# Reading the helical face of FliS with a nanobody

An arginine sits on a helical face of FliS, the flagellar export chaperone from Domibacillus, with hydrophobic side chains on either side. What should a nanobody offer such a surface?

Target sequence: MNRKQAREMYVQNAIATASPVEMASLLLQESIKCMKKAKVSMEGSNRFEQNLHLKRAQQCIMEIVPFLNEKTKEGQSVSIVYRRINAMLVEANVKSDLVLIDEAERMVSSLYQAWQDSRKPQ

Starting nanobody: QVQLVESGGGLVQAGGSLRLSCAASRSISGIDAMGWYRQAPGKQRELVADISSRGSTIYADSVKGRFTIARDNAKNTAYLQMNSLKPEDTAVYYCNAIKDGRGITQLWGQGTQVTVSS

The predicted pose of the binder on its target:
Amino acid sequence: MNRKQAREMYVQNAIATASPVEMASLLLQESIKCMKKAKVSMEGSNRFEQNLHLKRAQQCIMEIVPFLNEKTKEGQSVSIVYRRINAMLVEANVKSDLVLIDEAERMVSSLYQAWQDSRKPQ
Amino acid sequence: QVQLVESGGGLVQAGGSLRLSCAASRSISGIDAMGWYRQAPGKQRELVADISSRGSTIYADSVKGRFTIARDNAKNTAYLQMNSLKPEDTAVYYCNAIKDGRGITQLWGQGTQVTVSS
């Protein structure tokens, strides 16, 4: 098991034991890291690493969706945002579009901020 | 309150074209993206096309090559040119705007019906 595989296993174990808010925060942070790595790979014309990192970023985003209460209007609305971010990452990968990744990263950072705010007591 | 208003829907024969417009009822700042979703009876709302303030576009696979989204940032207006329409495109089309800030806020239009007859 190389360092990369060990790190990924550690992150998955932390997610499995965390509360829903902590899980979402961890997944959003991992997605941001992957988007940053994807931008570096894209700038270096490394299509294999670009695809690897963008697929991981997408996985992190989409793992949050099942925990949203889609029976409510609020949950449906939030789910649409996560699905849109996934669509942005798919398109960025297909087009090698750095601007789309930057925009997705900004949106994920805003979601991360919102989740962090929900953890704070009044 | 800011409202999004869609226009340009209607009935058209298969193979035809329609152009949808979506405008904000008043000036708003901080619009990151505008886009179109559609919902057919008994189905979930799905993304059709989206355009960011910097001009980056996203299209659903089912509409690529047939639909074109455009945006006028100064007017906070989005346009969807729909060509080569198919009966499967029949749906209510909703305009969406995403406003970045503390969290993400969405604005929705009331929807405009598009019906494509065979």
């Amino acid at each position: 098991m190389n360092r990369k595989q060990a790190r990924e296993m550690y992150v998955q174990n932390a997610i499995a034991t965390a509360s829903p808010v902590e899980m979402a925060s961890l997944l959003l942070q991992e997605s941001i890291k992957c988007m940053k790595k994807a931008k570096v790979s894209m700038e270096g014309s490394n299509r294999f690493e670009q695809n690897l990192h963008l697929k991981r970023a997408q996985q992190c985003i989409m793992e949050i969706v099942p925990f949203l209460n889609e029976k409510t209007k609020e949950g449906q609305s939030v789910s649409i945002v996560y699905r849109r971010i996934n669509a942005m990452l798919v398109e960025a990968n297909v087009k090698s579009d750095l601007v789309l990744i930057d925009e997705a990263e900004r949106m994920v950072s805003s979601l991360y901020q919102a989740w962090q705010d929900s953890r704070k007591p009044q | 309150q800011v409202q999004l208003v869609e226009s340009g829907g209607g009935l058209v024969q298969a193979g035809g074209s329609l152009r949808l417009s979506c405008a904000a009822s008043r000036s708003i700042s901080g619009i990151d993206a505008m886009g179109w979703y559609r919902q057919a009876p008994g189905k979930q709302r799905e993304l059709v096309a989206d355009i960011s303030s910097r001009g980056s576009t996203i299209y659903a696979d089912s509409v690529k090559g047939r639909f074109t989204i455009a945006r006028d940032n100064a007017k906070n207006t989005a346009y969807l040119q729909m060509n080569s329409l198919k009966p499967e495109d029949t749906a209510v089309y909703y305009c969406n705007a995403i406003k970045d800030g503390r969290g993400i806020t969405q604005l929705w239009g009331q929807g405009t019906q598009v019906t494509v007859s065979s």

Every structure and effect on binding here comes from computer modelling, not measurement. Numbering is sequential along each chain and follows no antibody scheme.

That arginine is the target's R84, initially paired with the binder's D50. CDR2 also reaches the target's M88, L100 and E103, while CDR3 lies across its V81, M107 and L111. Each candidate is compared with the parent, the best design so far.

## 1. Position 96

Assume N to T at position 96 is introduced. Does binding drop?

Prediction: Yes, sharply. The binder's N96, in CDR3, has no steady target contact, yet with threonine there is no reliable pose. The contacts do not explain this, and the parent stays.

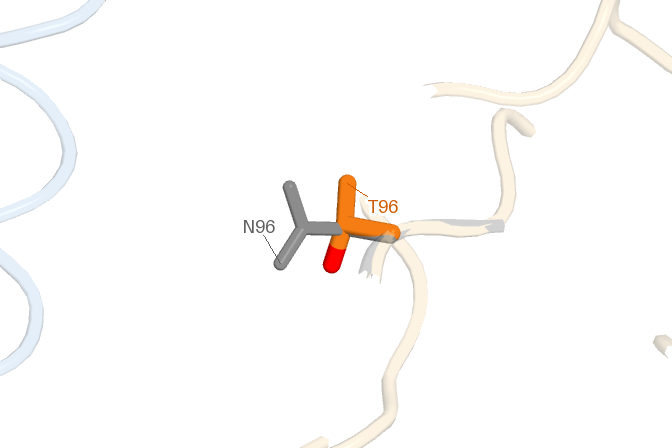
N to T at position 96, laid onto the parent's pose, with the old side chain gray and the new orange; target residues, blue in these views, are too distant to appear. These views use one predicted model apiece and draw its polar contacts as dashes; the text counts only contacts that most of the models share.

## 2. Position 98

How does I to L at position 98 rate for binding?

Prediction: Neutral, most likely. In CDR3, isoleucine rests against the target's R84 and M107. Leucine, equally hydrophobic but differently branched, keeps only R84, at no evident cost. The edit is not kept.

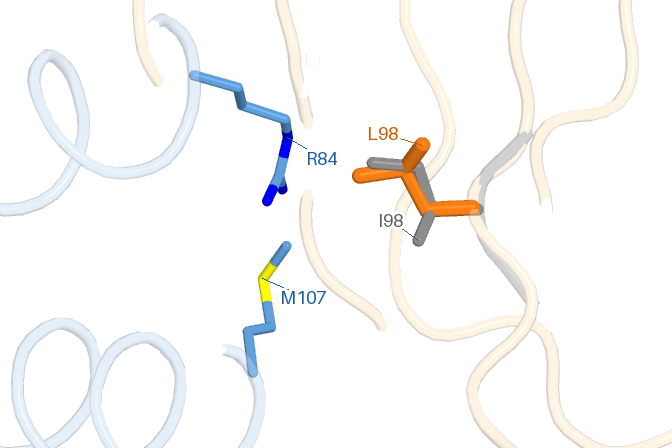
I to L at position 98, with target R84 and M107.

## 3. Positions 52, 53 and 98

Should S to T at position 52, S to R at position 53 and I to L at position 98 go into affinity maturation together?

Prediction: Yes, they seem to boost binding. In CDR2, T52 keeps serine's hydrogen bond to the target's E103 and adds packing against it. Position 53, previously without steady contact, now puts a positive charge near the target's R106, normally unfavorable. L98 touches both R84 and M107, as isoleucine did.

The binder's R54 also gains packing and a backbone hydrogen bond with E103, and its N96 bonds to R84. No single edit can take the credit, and all three enter the new parent.

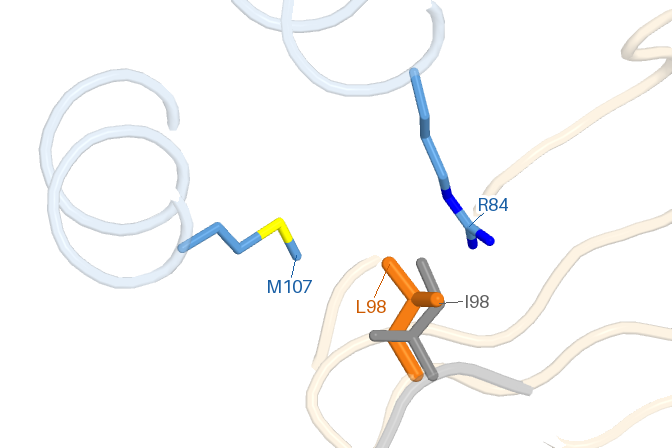
I to L at position 98, with target R84 and M107.

## 4. Position 56

Does S to V at position 56 weaken the interaction?

Prediction: Yes, severely. This CDR2 serine hydrogen-bonds to the target's loop residue D97 and lies against its L100. Valine cannot supply that bond, which may be why no dependable pose emerges. Serine stays.

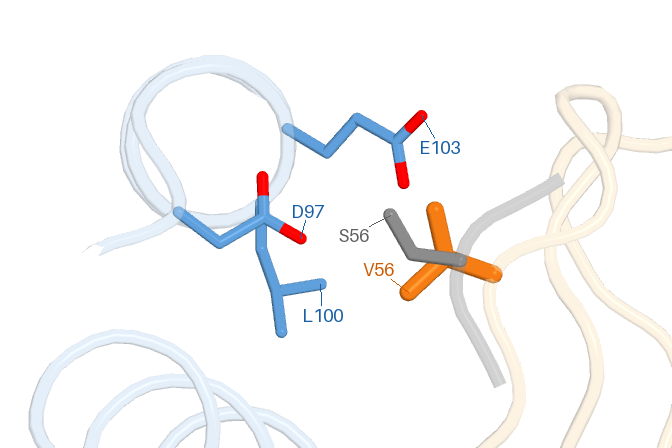
S to V at position 56, with target D97, L100 and E103.

## 5. Position 53

Is R to K at position 53 worth synthesizing for tighter binding?

Prediction: Probably not; binding looks unchanged. Lysine shows a backbone hydrogen bond to the target's E103 and avoids arginine's close approach to its R106. A backbone bond needs no particular side chain, and the charge stays positive. Arginine remains.

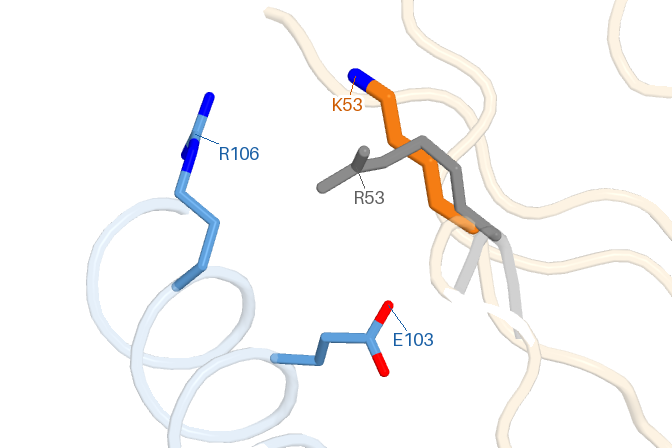
R to K at position 53, with target E103 and R106.

## 6. Position 56

What would you expect from S to R at position 56?

Prediction: Stronger binding, probably. Serine's hydrogen bond to the target's D97 becomes a salt bridge, and packing spreads from L100 to include D97 and V99. Arginine plausibly suits this spot because its long stem covers hydrophobic surface while its tip meets the acid. This becomes the parent.

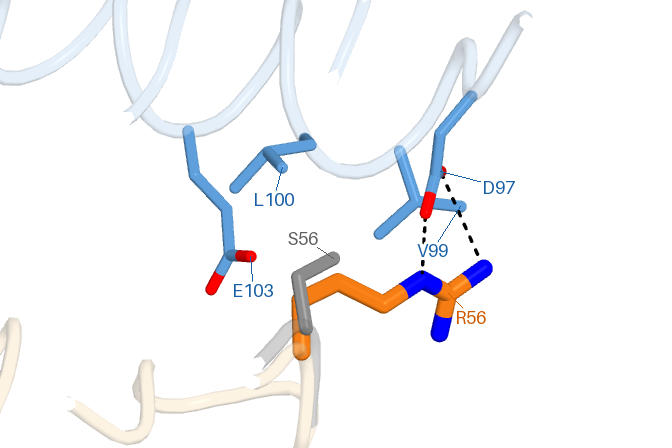
S to R at position 56, the old binder laid onto the new pose, with target D97, V99, L100 and E103.

## 7. Position 101

Suppose we make G to D at position 101. Does binding fall?

Prediction: No, it stays level. Neither residue at this CDR3 position holds a steady target contact, so the added charge apparently finds no partner. Glycine stays.

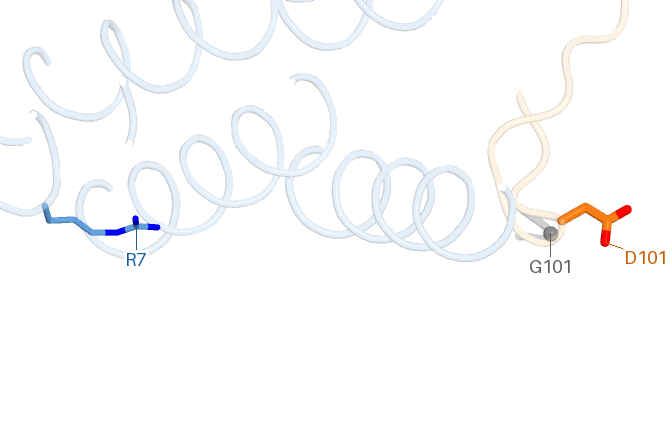
G to D at position 101, with target R7.

## 8. Position 56

How would you rate R to Y at position 56?

Prediction: Very harmful, most likely. Tyrosine gives up the salt bridge to the target's D97, and its rigid ring may fit poorly where arginine lies along V99 and L100. The model finds no convincing pose, and arginine stays.

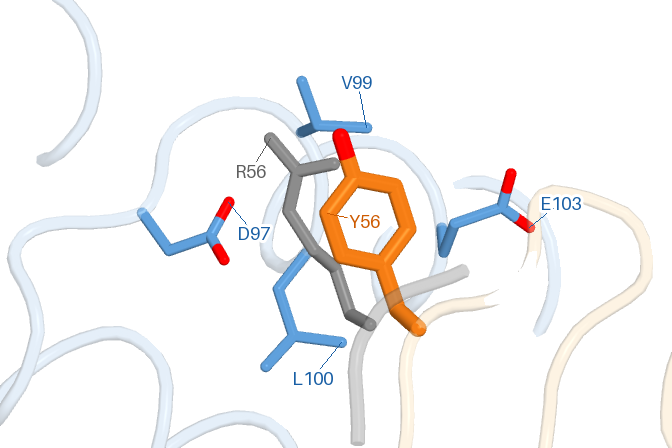
R to Y at position 56, with target D97, V99, L100 and E103.

## 9. Position 50

Does D to K at position 50 belong in affinity maturation?

Prediction: No, it seems to undermine binding badly. This CDR2 aspartate packs against the target's R84 and forms a salt bridge with it. Lysine would set positive against positive, a likely reason the pose becomes uncertain. The edit is dropped.

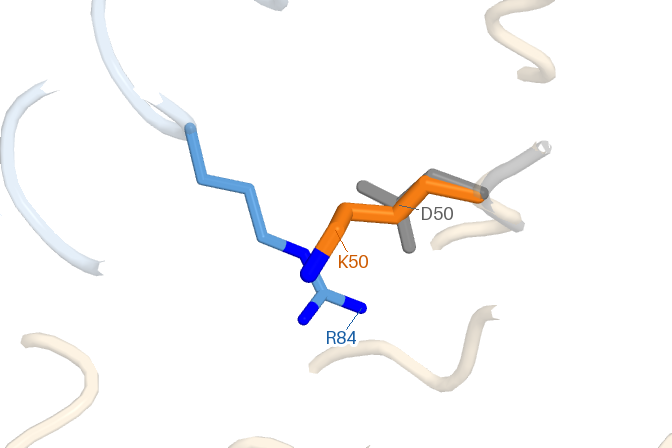
D to K at position 50, laid onto the parent's pose, with target R84.

## 10. Position 96

Does N to R at position 96 loosen the complex?

Prediction: Yes, greatly, leaving no trustworthy pose. In this parent, the binder's N96 hydrogen-bonds to the target's R84. Arginine probably brings too much bulk and a repelling charge to that spot. The parent stands.

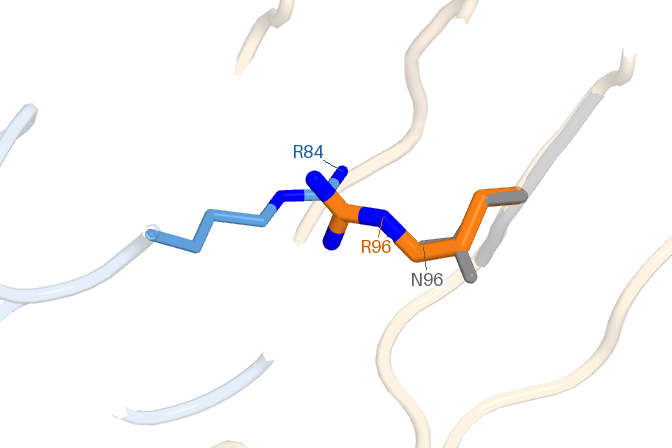
N to R at position 96, laid onto the parent's pose, with target R84.

## 11. Positions 34, 54 and 102

Is a candidate with M to Y at position 34, R to F at position 54 and R to H at position 102 worth making?

Prediction: Probably not; binding appears about the same. In CDR1, position 34 goes from grazing the target's R84 to a backbone hydrogen bond with it. F54 preserves arginine's packing on V99 and E103 and its backbone bond to E103. In CDR3, H102 packs and hydrogen-bonds with the target's D117, which arginine only brushed.

Meanwhile the binder's D100 gains packing on the target's R106 but loses its bond to S110. Gains and losses may cancel, and none of the edits is kept.

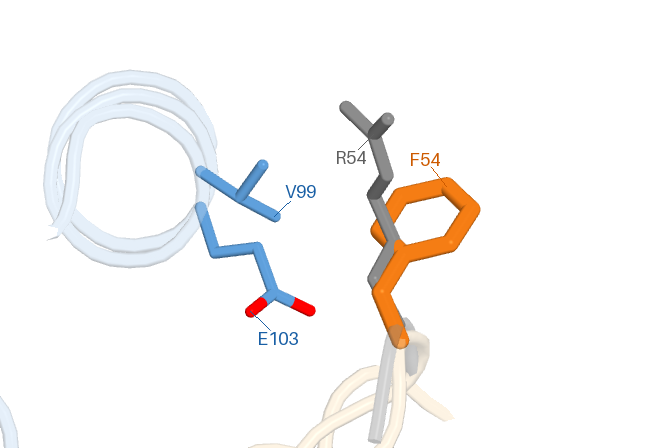
R to F at position 54, with target V99 and E103.

## 12. Position 33

What do you expect of A to Y at position 33?

Prediction: Much weaker binding, likely. This CDR1 alanine hardly reaches the target's R84, whereas tyrosine packs against M88, E103 and M107 and bonds to the E103 backbone.

But the binder's R53 loses its backbone bond to E103, its L98 shifts from R84 to M107, and its I104 leaves M107. The ring seems to win contacts by displacing its neighbors. Alanine stays.

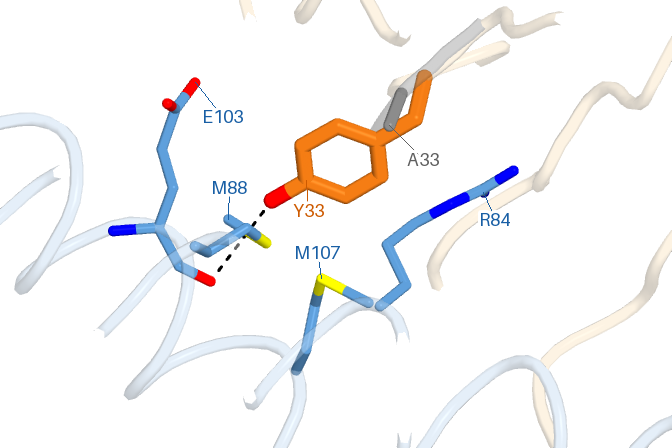
A to Y at position 33, with target R84, M88, E103 and M107.

## 13. Position 32

Assume D to T at position 32. Does binding decline?

Prediction: No, it holds steady. In this parent, the CDR1 aspartate only skims the target's E103, R106 and M107, and threonine skims just M107. There seems little to lose, and the parent is unchanged.

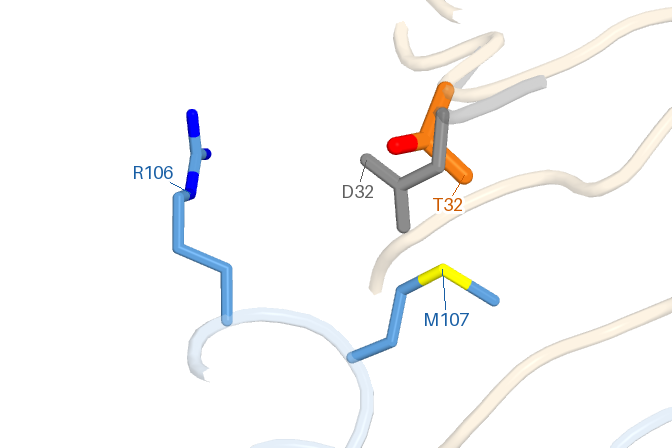
D to T at position 32, with target R106 and M107.

## 14. Positions 52, 58 and 102

How do T to M at position 52, I to V at position 58 and R to L at position 102 rate together?

Prediction: Harmful, most likely. M52 packs against the target's M88 and E103 but lacks threonine's hydrogen bond to E103, and the binder's R53 loses its backbone bond there too. V58, in CDR2, keeps isoleucine's contacts with the target's A87, M88 and E91. L102 loses arginine's faint touch on D117.

The lost bonds are plausible culprits, though no edit is isolated. All three are dropped.

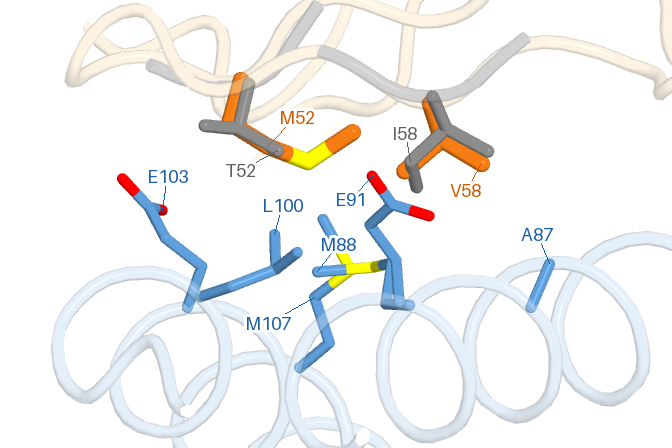
T to M at position 52 and I to V at position 58, with target A87, M88, E91, L100, E103 and M107.

## 15. Position 106

Should Q to Y at position 106 go forward?

Prediction: No, it seems to weaken binding. This CDR3 glutamine hydrogen-bonds to both side chain and backbone of the target's S77 and lies against V81. Tyrosine instead bonds to the target's E74 backbone and rests on S77 and V78, while framework W108 picks up a bond to S77. The ring may simply fit less well, and glutamine stays.

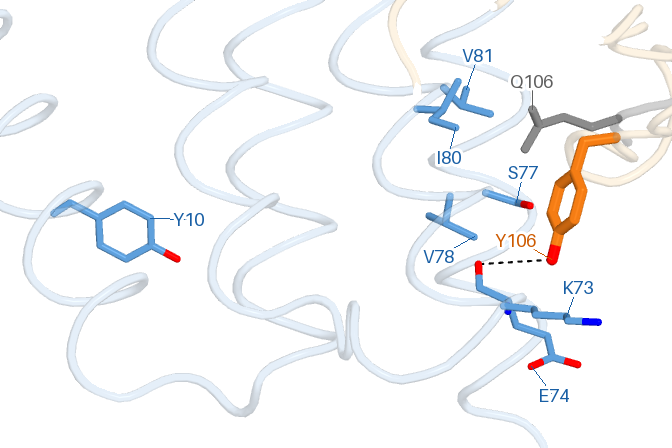
Q to Y at position 106, with target E74, S77, V78 and V81 among the residues drawn.

## 16. Position 96

Does N to T at position 96 weaken the interaction in the present parent?

Prediction: No, the interaction tightens. Threonine keeps asparagine's hydrogen bond to the target's R84. The binder's T52 now reaches M88, its L98 reaches V81, and its G103 backbone bonds to S110, although its Q106 gives up the earlier bonds to S77 and contact with V81.

This same edit fared very poorly in the first candidate. The intervening edits have perhaps seated the binder so that a compact polar residue fits. This becomes the parent.

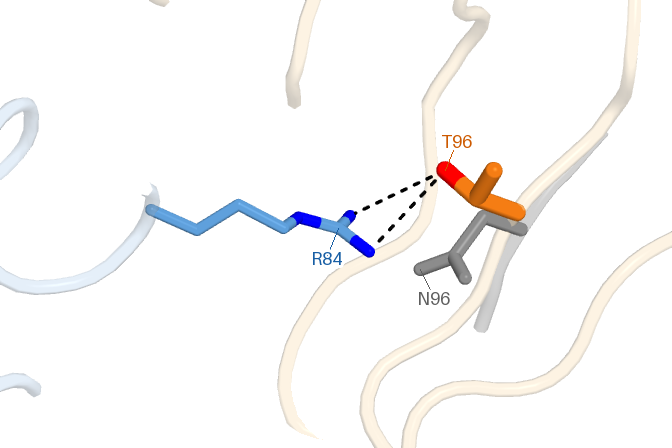
N to T at position 96, with target R84.

## 17. Position 56

Is R to G at position 56 worth synthesizing?

Prediction: No, it probably binds worse. Glycine retains only a slight touch on the target's L100, losing the D97 salt bridge and the packing along D97 and V99. That supports a real role for the arginine side chain, which stays.

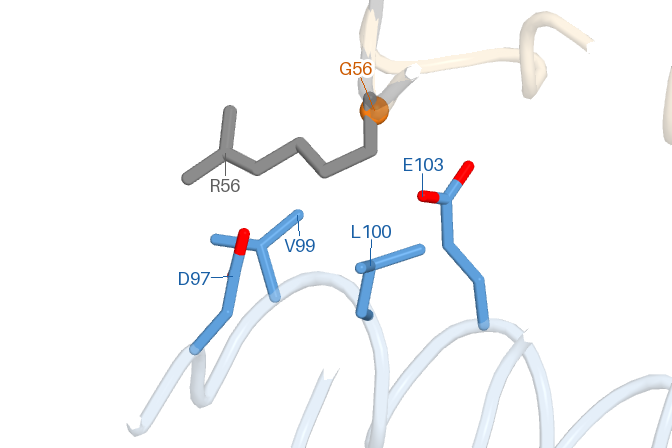
R to G at position 56, with target D97, V99, L100 and E103.

## 18. Position 35

What would G to K at position 35 do?

Prediction: Expect far weaker binding, with no settled pose. This CDR1 glycine just brushes the target's R84. Lysine would probably crowd that arginine and repel it, so glycine remains.

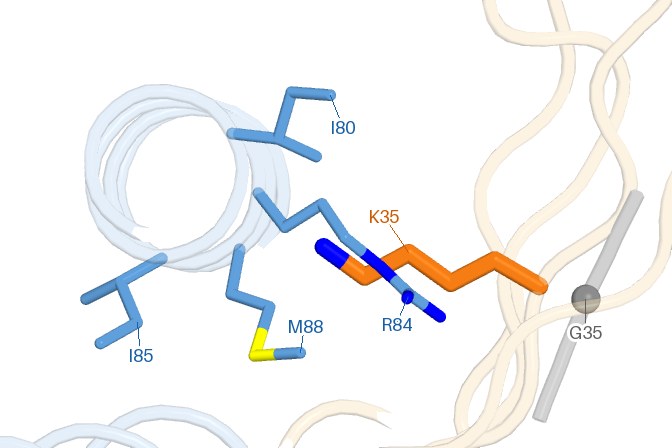
G to K at position 35, laid onto the parent's pose, with target I80, R84, I85 and M88.

## 19. Positions 50, 100 and 103

Suppose D to I at position 50, D to E at position 100 and G to Y at position 103 arrive together. Does binding drop?

Prediction: Yes, steeply, and no credible pose remains. I50 cannot form the salt bridge to the target's R84. In CDR3, E100 lengthens the acid that engages the target's R106 and S110, and Y103 adds bulk where glycine's backbone bonds to S110. Any of these could be responsible, and none is kept.

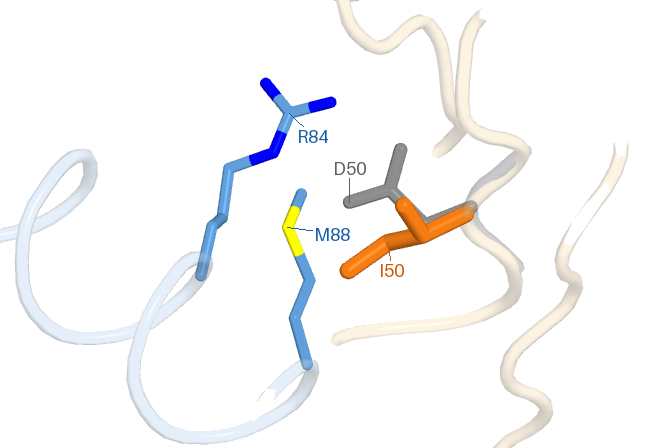
D to I at position 50, laid onto the parent's pose, with target R84 and M88.

## What this target asks of a binder

The best design is candidate 16, carrying T52, R53, R56, T96 and L98. It is predicted to bind far better than the start, with a confidently modelled interface.

Final sequence: QVQLVESGGGLVQAGGSLRLSCAASRSISGIDAMGWYRQAPGKQRELVADITRRGRTIYADSVKGRFTIARDNAKNTAYLQMNSLKPEDTAVYYCTALKDGRGITQLWGQGTQVTVSS

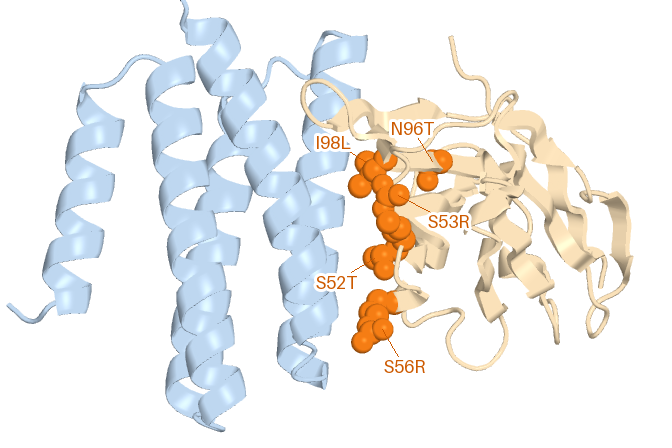
The final complex, target pale blue and binder pale orange, with side chains that differ from the start as orange spheres.

Around the target's R84, the predictions favor an acid at binder position 50, a compact hydrogen-bonding residue at 96 and small residues at 33 and 35. Threonine at 96 helps only in the later background. Added positive charge or bulk here is best avoided.

In CDR2, they favor arginine at 56, pairing with the target's D97 and covering V99 and L100, over serine, valine, tyrosine or glycine. The target's E103 takes hydrogen bonds from the binder's T52 and the backbone at 53 and 54, where some side-chain variation appears tolerated.

Elsewhere, the favored design keeps its D100 against the target's R106 and S110, and glutamine rather than tyrosine at binder position 106. Its hydrophobic I58, L98 and I104 cover the target's M88, V81, M107 and L111, while framework Y37 and W108 cover I80. Across this face, the predictions favor matched charges and packing that leaves neighboring contacts in place.